# Mutating an antibody Fv against a DUF2924 domain-containing protein from a Planctomycetota bacterium

Target sequence: MATKKKSAGKRGRPTALTPGQVLERTFKGKALKLKVTEDGFVLDRKSYKSLTAAAKAATGYASISGTRFWMGNDAQGGAA

Starting Fv, with heavy (H:) and light (L:) chains each numbered sequentially: VH: EVKLHQSGAELVNPGASVKISCKAPGYTFKYHFIEWVKQRPGHGLEWIGEILRYRPKKNYNEKFKDKATFTADTSSNTAYMQLSSLTSDDSAVYYCAKIVKMYWGQGTTVTVSS VL: DIELTQSPSSMYASLGERVTITCKASQDIGNHLNWFQQKPGKSPKTLIYHASKLADGVPSRFSGSGSGQDYSLIISSLEFEDMGIYYCLQGLFEDRTFGGGTKLELK

Predicted starting complex, target first:
């Protein structure tokens, strides 16, 4: 059982995402690799605080759902 | 595997409200959207909106923003959709779905009496 | 708001024919497209997810293709049980959008 002691910055509950995990997507022919970190996410060597922020940066869409873009139907159990 | 079970058929008066339930597994319920979908007789599928308990997040189709309200009870792993101010246009089958896991509820028929 | 336009709205085809149904998105949706089949009186059933991946238990005669804004559902050899209505659904944006449906009937 993973200790919950150092989920700082989280609401004290684990997510389906684990630091070190890489999520891969293709958008407009470009391969995208999102690395999950302790404090957020890294895409193209830039840090983001949320899945949606990273997805907006990758696609340019204002109304994109970061959860569905990175973890949606096609990710099945998503980053799980 | 995971199944979605919806509450039974409703026959309701115009102007009333109805609350449809959708029971899902706890862990999966928390971390995946539950989608709500409307289908009137002889019509296609309409996306009403969705609820995610984890972040939390609710997204409504603008068409249904004043008609539908999503809630959820984490202790019972049940999502709810309330439909208000019912009219005959609201007579339909309503589905819940966990599209990511490819599960659909069996549907709840709502009939608004004339 | 993103729109999905399915074509055709209805069609007839013979057993054994190759059937192609299209779904065009008003914006690039990055393969975030699902295909569903609905038979009369039944809940929808997922056929294809992420544009081209076959859902468990779906016969291999079904396939999906496309990218960007243009997607197709293909039935390589039509069977009797394939009659029904087919829907596409985009899942990239906060609002999901169903296409209008394609009714498939046997000749």
């Amino acid at each position: 059982m993973a200790t919950k002691k150092k989920s700082a910055g989280k609401r004290g509950r684990p997510t389906a995402l684990t630091p070190g995990q890489v999520l891969e997507r293709t958008f407009k022919g470009k391969a995208l690799k999102l690395k999950v970190t302790e404090d957020g996410f890294v895409l193209d060597r830039k840090s983001y605080k949320s899945l949606t922020a990273a997805a907006k940066a990758a696609t340019g869409y204002a109304s994109i759902s970061g959860t569905r873009f990175w973890m949606g139907n096609d990710a099945q159990g998503g980053a799980a | 595997e995971v199944k979605l079970h919806q509450s039974g058929a409703e026959l309701v008066n115009p102007g009333a409200s109805v609350k449809i339930s959708c029971k899902a597994p706890g862990y999966t319920f928390k971390y995946h959207f539950i989608e709500w979908v409307k289908q009137r007789p002889g019509h296609g599928l309409e996306w009403i909106g969705e609820i995610l308990r984890y972040r939390p997040k609710k997204n409504y189709n603008e068409k249904f923003k004043d008609k539908a309200t999503f809630t959820a009870d984490t202790s019972s792993n049940t999502a709810y959709m309330q439909l208000s101010s019912l009219t005959s246009d609201d007579s339909a089958v309503y589905y819940c779905a966990k599209i990511v896991k490819m599960y659909w509820g069996q549907g709840t028929t709502v009939t608004v009496s004339s | 708001d993103i729109e999905l336009t399915q074509s055709p709205s209805s069609m007839y085809a013979s057993l054994g024919e190759r059937v192609t149904i299209t779904c065009k998105a008003s914006q690039d949706i990055g393969n975030h497209l699902n295909w569903f089949q609905q038979k009369p009186g039944k809940s929808p059933k997922t056929l294809i997810y992420h544009a081209s991946k076959l859902a468990d238990g779906v016969p291999s005669r079904f396939s999906g293709s496309g990218s960007g804004q243009d997607y197709s559902l293909i039935i390589s050899s039509l069977e009797f049980e394939d009659m029904g209505i087919y829907y596409c659904l985009q899942g990239l944006f906060e609002d999901r959008t169903f296409g209008g449906g394609t009714k498939l009937e046997l000749k």

All structures and binding effects described here are computed predictions, and however plausible they seem, none has been measured.

## L:Glu94Phe

L:Glu94Phe is predicted to be unfavorable for binding. In the starting design, this CDR-L3 glutamate pairs its backbone with that of target Ser63, packs against target Ser65 and makes a backbone hydrogen bond to target Arg68. With phenylalanine, the complex cannot be modelled with confidence. A bulky, nonpolar ring may sit poorly among these polar groups. The starting design remains the current lead.

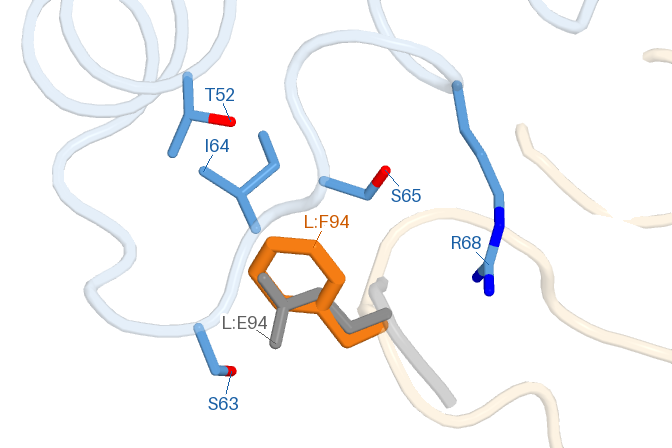
L:Glu94Phe near target Ser63, Ser65 and Arg68, with the old side chain in gray, the new one in orange and target residues in blue. In every panel, a dashed line is a polar contact in that particular model; only those that persist from model to model count as bonds in the text.

## H:Leu52Phe

For the H:Leu52Phe variant, the predicted strength of binding stays about the same. The CDR-H2 leucine only grazes target Thr67. The Fv shifts in the variant, and the phenylalanine brushes target Met71 instead. Trading one marginal contact for another apparently gains nothing, so leucine stays.

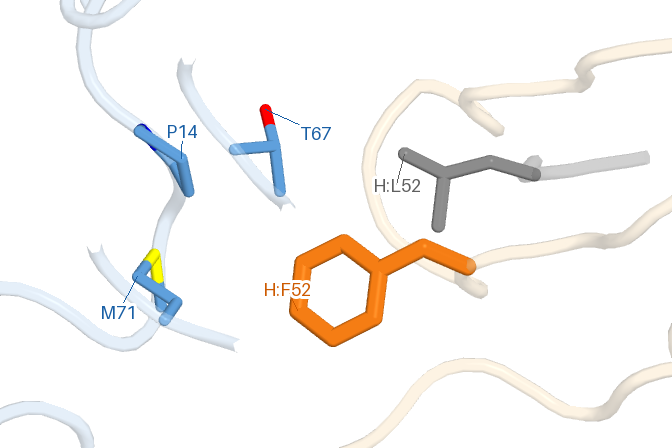
H:Leu52Phe with target Pro14, Thr67 and Met71.

## L:Asp28Asn + L:Tyr49Trp

The double mutant L:Asp28Asn + L:Tyr49Trp is classified by the prediction as affinity-reducing. L:Asp28, in CDR-L1, rests against target Lys28 and makes a backbone hydrogen bond to target Tyr61, while the framework residue L:Tyr49 lies against target Gln76.

No reliable binding mode emerges for the variant. Asparagine removes a negative charge beside a lysine, and tryptophan needs more room than tyrosine, so either could be responsible. Neither is kept.

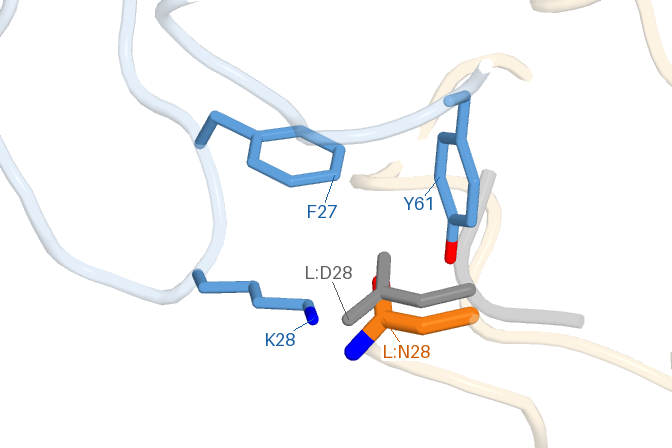
L:Asp28Asn with target Phe27, Lys28 and Tyr61.

## L:His32Met

With L:His32Met, predicted binding improves. The CDR-L1 histidine packs against target Phe69 and hydrogen-bonds to target Asp74. Methionine gives up those contacts and lies against target Arg68 as the Fv repositions. Nearby, the backbone of L:Gly30 gains a hydrogen bond to target Arg25.

A flexible, nonpolar side chain can nestle along the hydrocarbon stem of an arginine, and here it may also let the loop settle more favorably. This variant becomes the current lead.

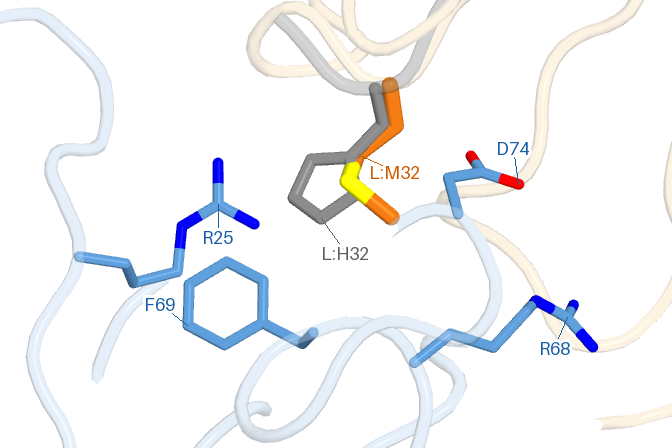
L:His32Met with target Arg25, Arg68, Phe69 and Asp74.

## L:Arg96Ile

The binder is altered by L:Arg96Ile, and its modelled grip on the target loosens. This CDR-L3 arginine packs against target Arg68, placing like charges close together. Isoleucine removes the apparent repulsion but hardly reaches that residue.

The Fv moves, L:Met32 loses its contact with target Arg68, and L:Glu94 loses its backbone pairing with target Ser63. New packing between H:Tyr31 and target Ala16 does not compensate. The long arginine probably contributes more through packing than it costs in repulsion, and it is retained.

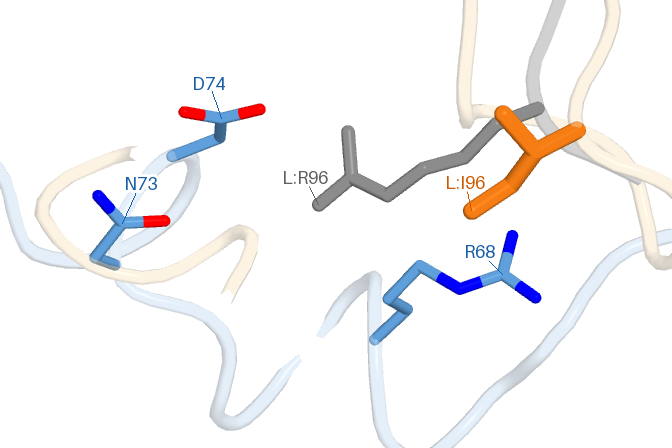
L:Arg96Ile with target Arg68, Asn73 and Asp74.

## H:Val100His + L:Phe93Ile

H:Val100His + L:Phe93Ile is expected to be unfavorable for binding. In CDR-H3, valine packs against target Asn73 and Asp74, whereas histidine contacts only Asn73 and adds a hydrogen bond to it. In CDR-L3, isoleucine preserves the phenylalanine's contact with target Ser63 and its backbone hydrogen bond to target Arg68, but loses the packing on target Tyr61.

As the complex rearranges, L:Met32 gains contact with target Phe69 and L:Glu94 loses its backbone pairing with target Ser63. The missing aromatic contact is a plausible cause, although the mutations cannot be judged separately. The current lead is unchanged.

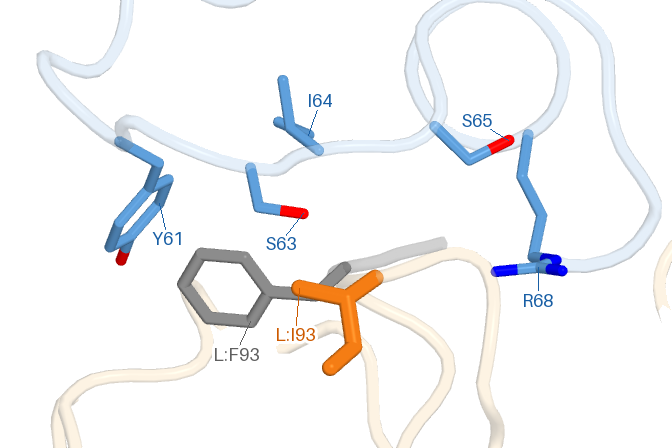
L:Phe93Ile with target Tyr61, Ser63 and Arg68.

## L:Glu94Asp

For the L:Glu94Asp variant, the computed strength of binding shrinks. Aspartate keeps the charge and the backbone hydrogen bonds to target Ser63 and Arg68. Being a methylene shorter, however, it no longer packs against target Ser63 and Ser65. The Fv shifts, bringing H:Tyr54 against target Pro14 without making up the loss.

Together with the phenylalanine result, this suggests that the position suits a side chain that is long but slender. Glutamate stays.

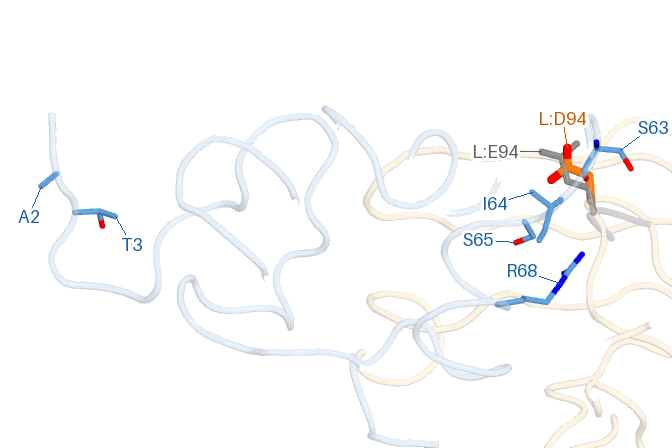
L:Glu94Asp with target Ser63, Ser65 and Arg68.

## H:Asn59Asp + L:Phe93Trp

The prediction classes H:Asn59Asp + L:Phe93Trp as strongly affinity-reducing. H:Asn59, in CDR-H2, makes only glancing contact with target Arg68, while L:Phe93 is seated against target Tyr61 and Ser63. The variant yields no trustworthy complex.

An aspartate near an arginine might look attractive, and tryptophan preserves aromatic character. The larger ring may nevertheless crowd CDR-L3, or the added charge may disturb the surroundings of target Arg68. The pair leaves this unresolved, and both mutations are discarded.

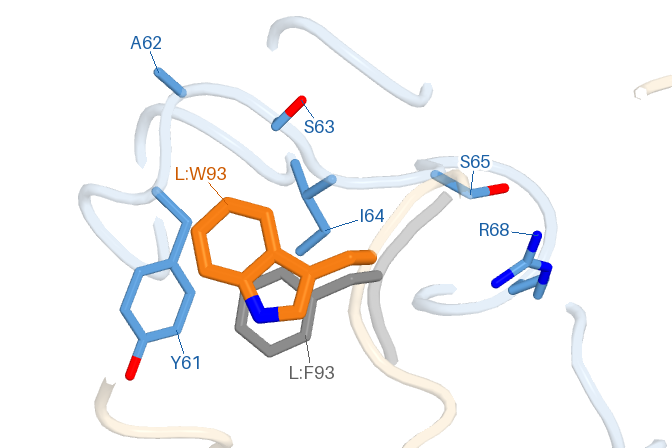
L:Phe93Trp with target Tyr61, Ser63 and Arg68.

## H:His32Asp

With H:His32Asp, predicted binding holds roughly steady. This CDR-H1 histidine just skims target Gln76. The Fv shifts, and the aspartate finds no consistent partner. The position seems too peripheral for this change to matter, and the current lead keeps its histidine.

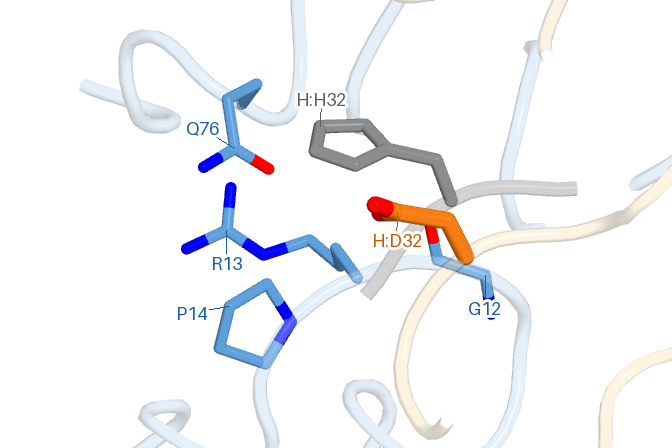
H:His32Asp with target Arg13, Pro14 and Gln76, the old binder laid onto the new pose.

## H:Tyr31Lys + L:Glu94Gln

The binder is altered by H:Tyr31Lys + L:Glu94Gln, which tightens its predicted grip. The CDR-H1 tyrosine has no stable contact with the target, whereas lysine lightly touches the target's tail from Gln76 to Ala79.

Glutamine keeps the glutamate's backbone pairing with target Ser63 and its packing on target Ser65. The packing on Ser63 and the backbone bond to target Arg68 drop out, but it now packs against target Ile64 and hydrogen-bonds to that residue's backbone. Elsewhere, L:His50 gains packing and a hydrogen bond with target Asn73.

Glutamine has the reach of glutamate and can also donate hydrogen bonds, which fits the earlier results at this position. Still, neither mutation is tested alone, so the credit belongs to the pair. Both enter the current lead.

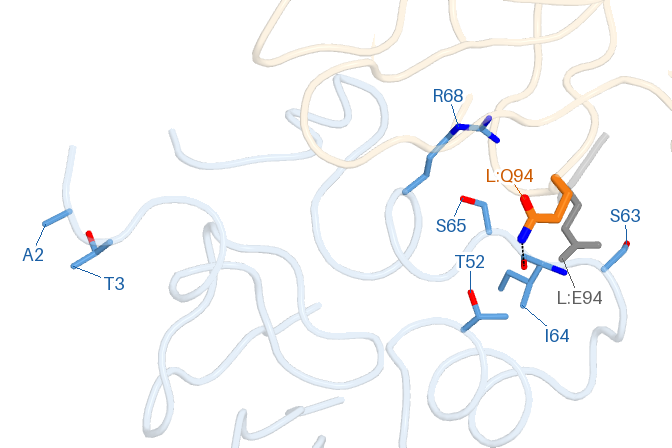
L:Glu94Gln with target Ser63, Ile64, Ser65 and Arg68.

## L:Leu33Pro + L:Arg96Phe

L:Leu33Pro + L:Arg96Phe is predicted to be highly unfavorable for binding. L:Leu33 has no lasting target contact, but it directly follows L:Met32 in CDR-L1, where proline could distort the backbone. Phenylalanine replaces the arginine that packs against target Arg68.

The modelling finds no convincing arrangement for this variant. The outcome agrees with the earlier cost of replacing L:Arg96, though the proline could account for much of it. Neither mutation is carried forward.

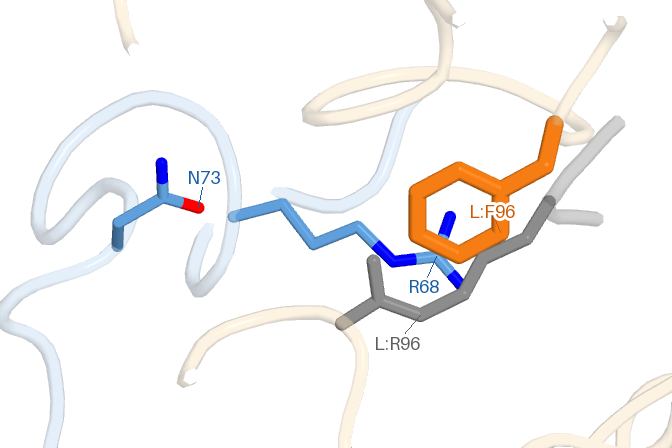
L:Arg96Phe with target Arg68 and Asn73.

## L:Leu92Trp

For the L:Leu92Trp variant, the expected strength of binding falls sharply. This CDR-L3 leucine fits against a hydrophobic patch formed by target Tyr61, Ile64 and Phe69, while its backbone pairs with that of target Ser65.

With tryptophan, no dependable docking is found. The indole ring is probably too large for the patch, and forcing it in could also break the backbone pairing. The current lead stands.

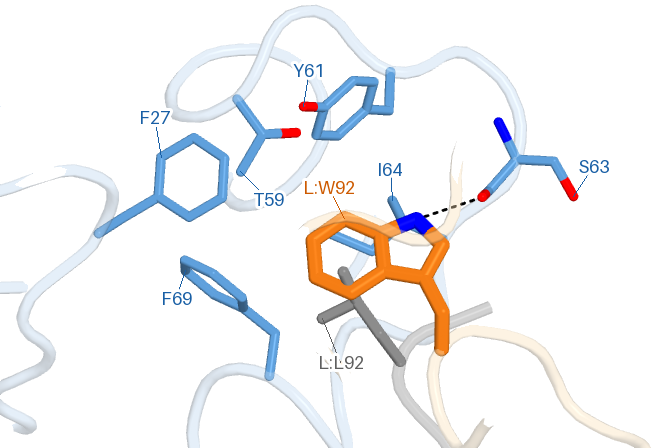
L:Leu92Trp with target Phe27, Tyr61, Ile64 and Phe69.

## L:Phe93Leu

The L:Phe93Leu mutant is computed to be strongly affinity-reducing. Leucine preserves the backbone hydrogen bond to target Arg68 but loses the packing against both target Tyr61 and Ser63. The Fv moves, and L:His50 loses its hydrogen bond to the backbone of target Asn73.

This mutation isolates position 93 and shows that hydrophobicity alone is insufficient in the model. Considering the isoleucine and tryptophan variants too, a flat ring of phenylalanine's size seems the best fit. Phenylalanine is kept.

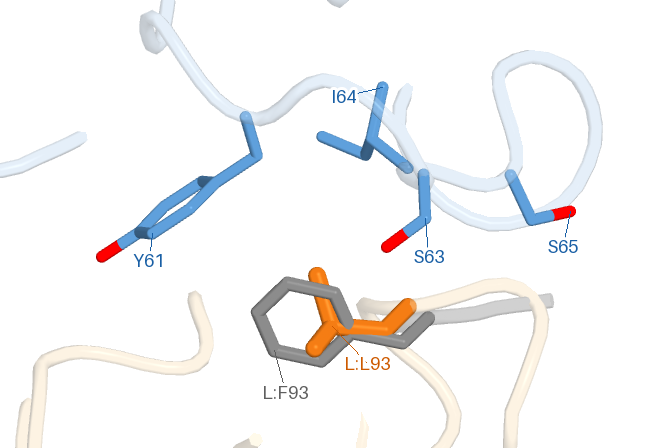
L:Phe93Leu with target Tyr61, Ser63, Ile64 and Ser65.

## L:Gly30Met

With L:Gly30Met, modelled binding weakens. The CDR-L1 glycine makes a backbone hydrogen bond to target Arg25. Methionine loses this bond and packs against target Phe27 and Phe69, while L:Asp28 loses its packing on target Phe27 and Lys28.

The new hydrophobic contacts thus come at the expense of existing ones. Glycine probably lets the loop lie close to the target's strand, and it remains in place.

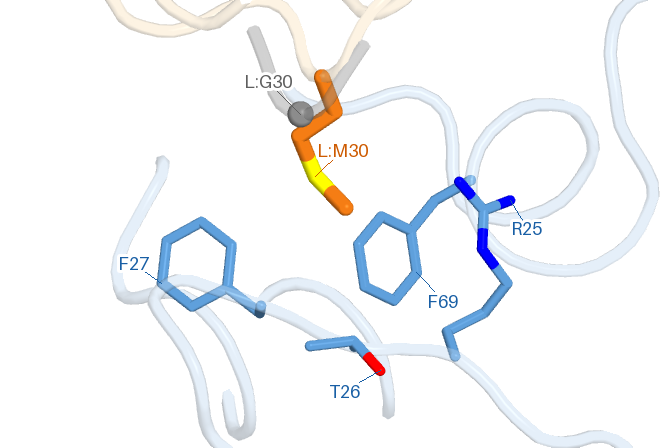
L:Gly30Met with target Arg25, Phe27 and Phe69.

## L:Leu92Ile

The binder is altered by L:Leu92Ile, and its computed hold on the target tightens. Like leucine, isoleucine packs against target Tyr61, Ile64 and Phe69 and pairs its backbone with target Ser65. L:Met32 gains contact with target Phe69, although L:His50 loses its contacts with target Asn73 and L:Gln94 no longer packs on target Ser65.

These exchanges do not clearly explain the gain. Isoleucine may fit the patch better without the bulk of tryptophan, or its branching near the backbone may steady the loop. This variant becomes the current lead.

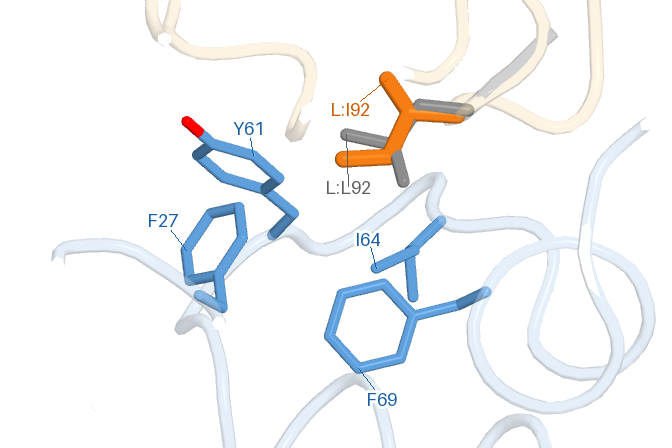
L:Leu92Ile with target Phe27, Tyr61, Ile64 and Phe69.

## H:Lys57Leu + H:Val100Pro

H:Lys57Leu + H:Val100Pro is predicted to be unfavorable for binding. Neither lysine nor leucine at position 57 of CDR-H2 engages the target consistently. In CDR-H3, proline exchanges the valine's packing on target Asn73 for packing on target Asp74, and L:Gln94 regains contact with target Ser65.

Proline may constrain this short loop, but an indirect effect of the leucine cannot be excluded. Neither mutation is adopted.

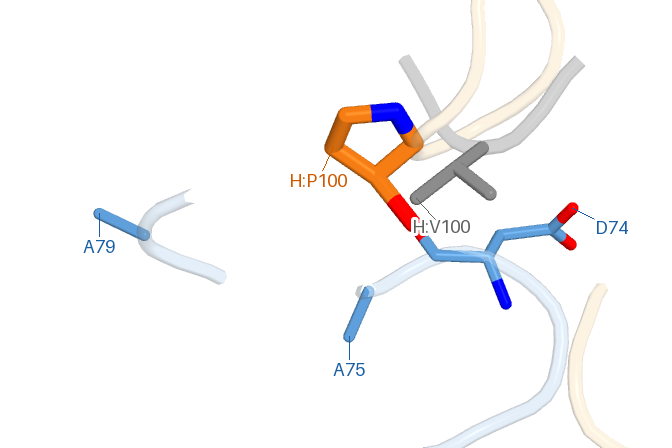
H:Val100Pro with target Asp74, Ala75 and Ala79, the old binder laid onto the new pose.

## The best design

The best design carries H:Tyr31Lys + L:His32Met + L:Leu92Ile + L:Glu94Gln. It is predicted to bind far better than the starting Fv, with moderate confidence in the modelled interface.

Final sequence: VH: EVKLHQSGAELVNPGASVKISCKAPGYTFKKHFIEWVKQRPGHGLEWIGEILRYRPKKNYNEKFKDKATFTADTSSNTAYMQLSSLTSDDSAVYYCAKIVKMYWGQGTTVTVSS VL: DIELTQSPSSMYASLGERVTITCKASQDIGNMLNWFQQKPGKSPKTLIYHASKLADGVPSRFSGSGSGQDYSLIISSLEFEDMGIYYCLQGIFQDRTFGGGTKLELK

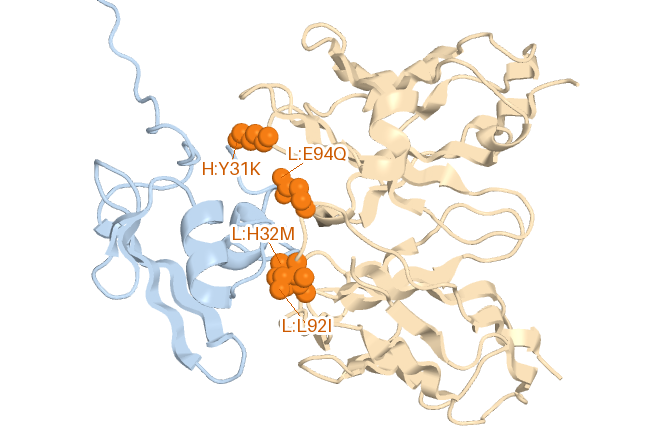
The final complex, with the target in pale blue, the binder in pale orange and side chains that differ from the start as orange spheres.

## What this target wants from a binder

The predictions favor an interface carried mainly by the light chain. CDR-L3 pairs its backbone with target Ser63 and Ser65 and needs closely fitted side chains: isoleucine at L:92 against target Tyr61, Ile64 and Phe69, and phenylalanine at L:93 against target Tyr61 and Ser63. A long, polar residue suits L:94, with glutamine favored in combination with H:Lys31.

Target Arg68 is the hub. It forms a salt bridge with H:Glu50, hydrogen-bonds to the backbone of L:Gly91, L:Phe93 and L:Gln94, and packs against L:Met32 and L:Arg96. The models prefer flexible methionine at L:32 and favor keeping L:Arg96 despite its charge. At the edges, they support glycine at L:30 beside target Arg25 and, less certainly, L:Asp28 against target Phe27 and Lys28 and H:Val100 against target Asn73.

The predictions argue against large rings at L:92 or L:94, a shortened side chain at L:94, an aliphatic residue at L:93 and added bulk at L:30. Both variants that introduce proline also fare worse, though each carries a second mutation. The substitutions tried at the peripheral positions H:32 and H:52 make little predicted difference.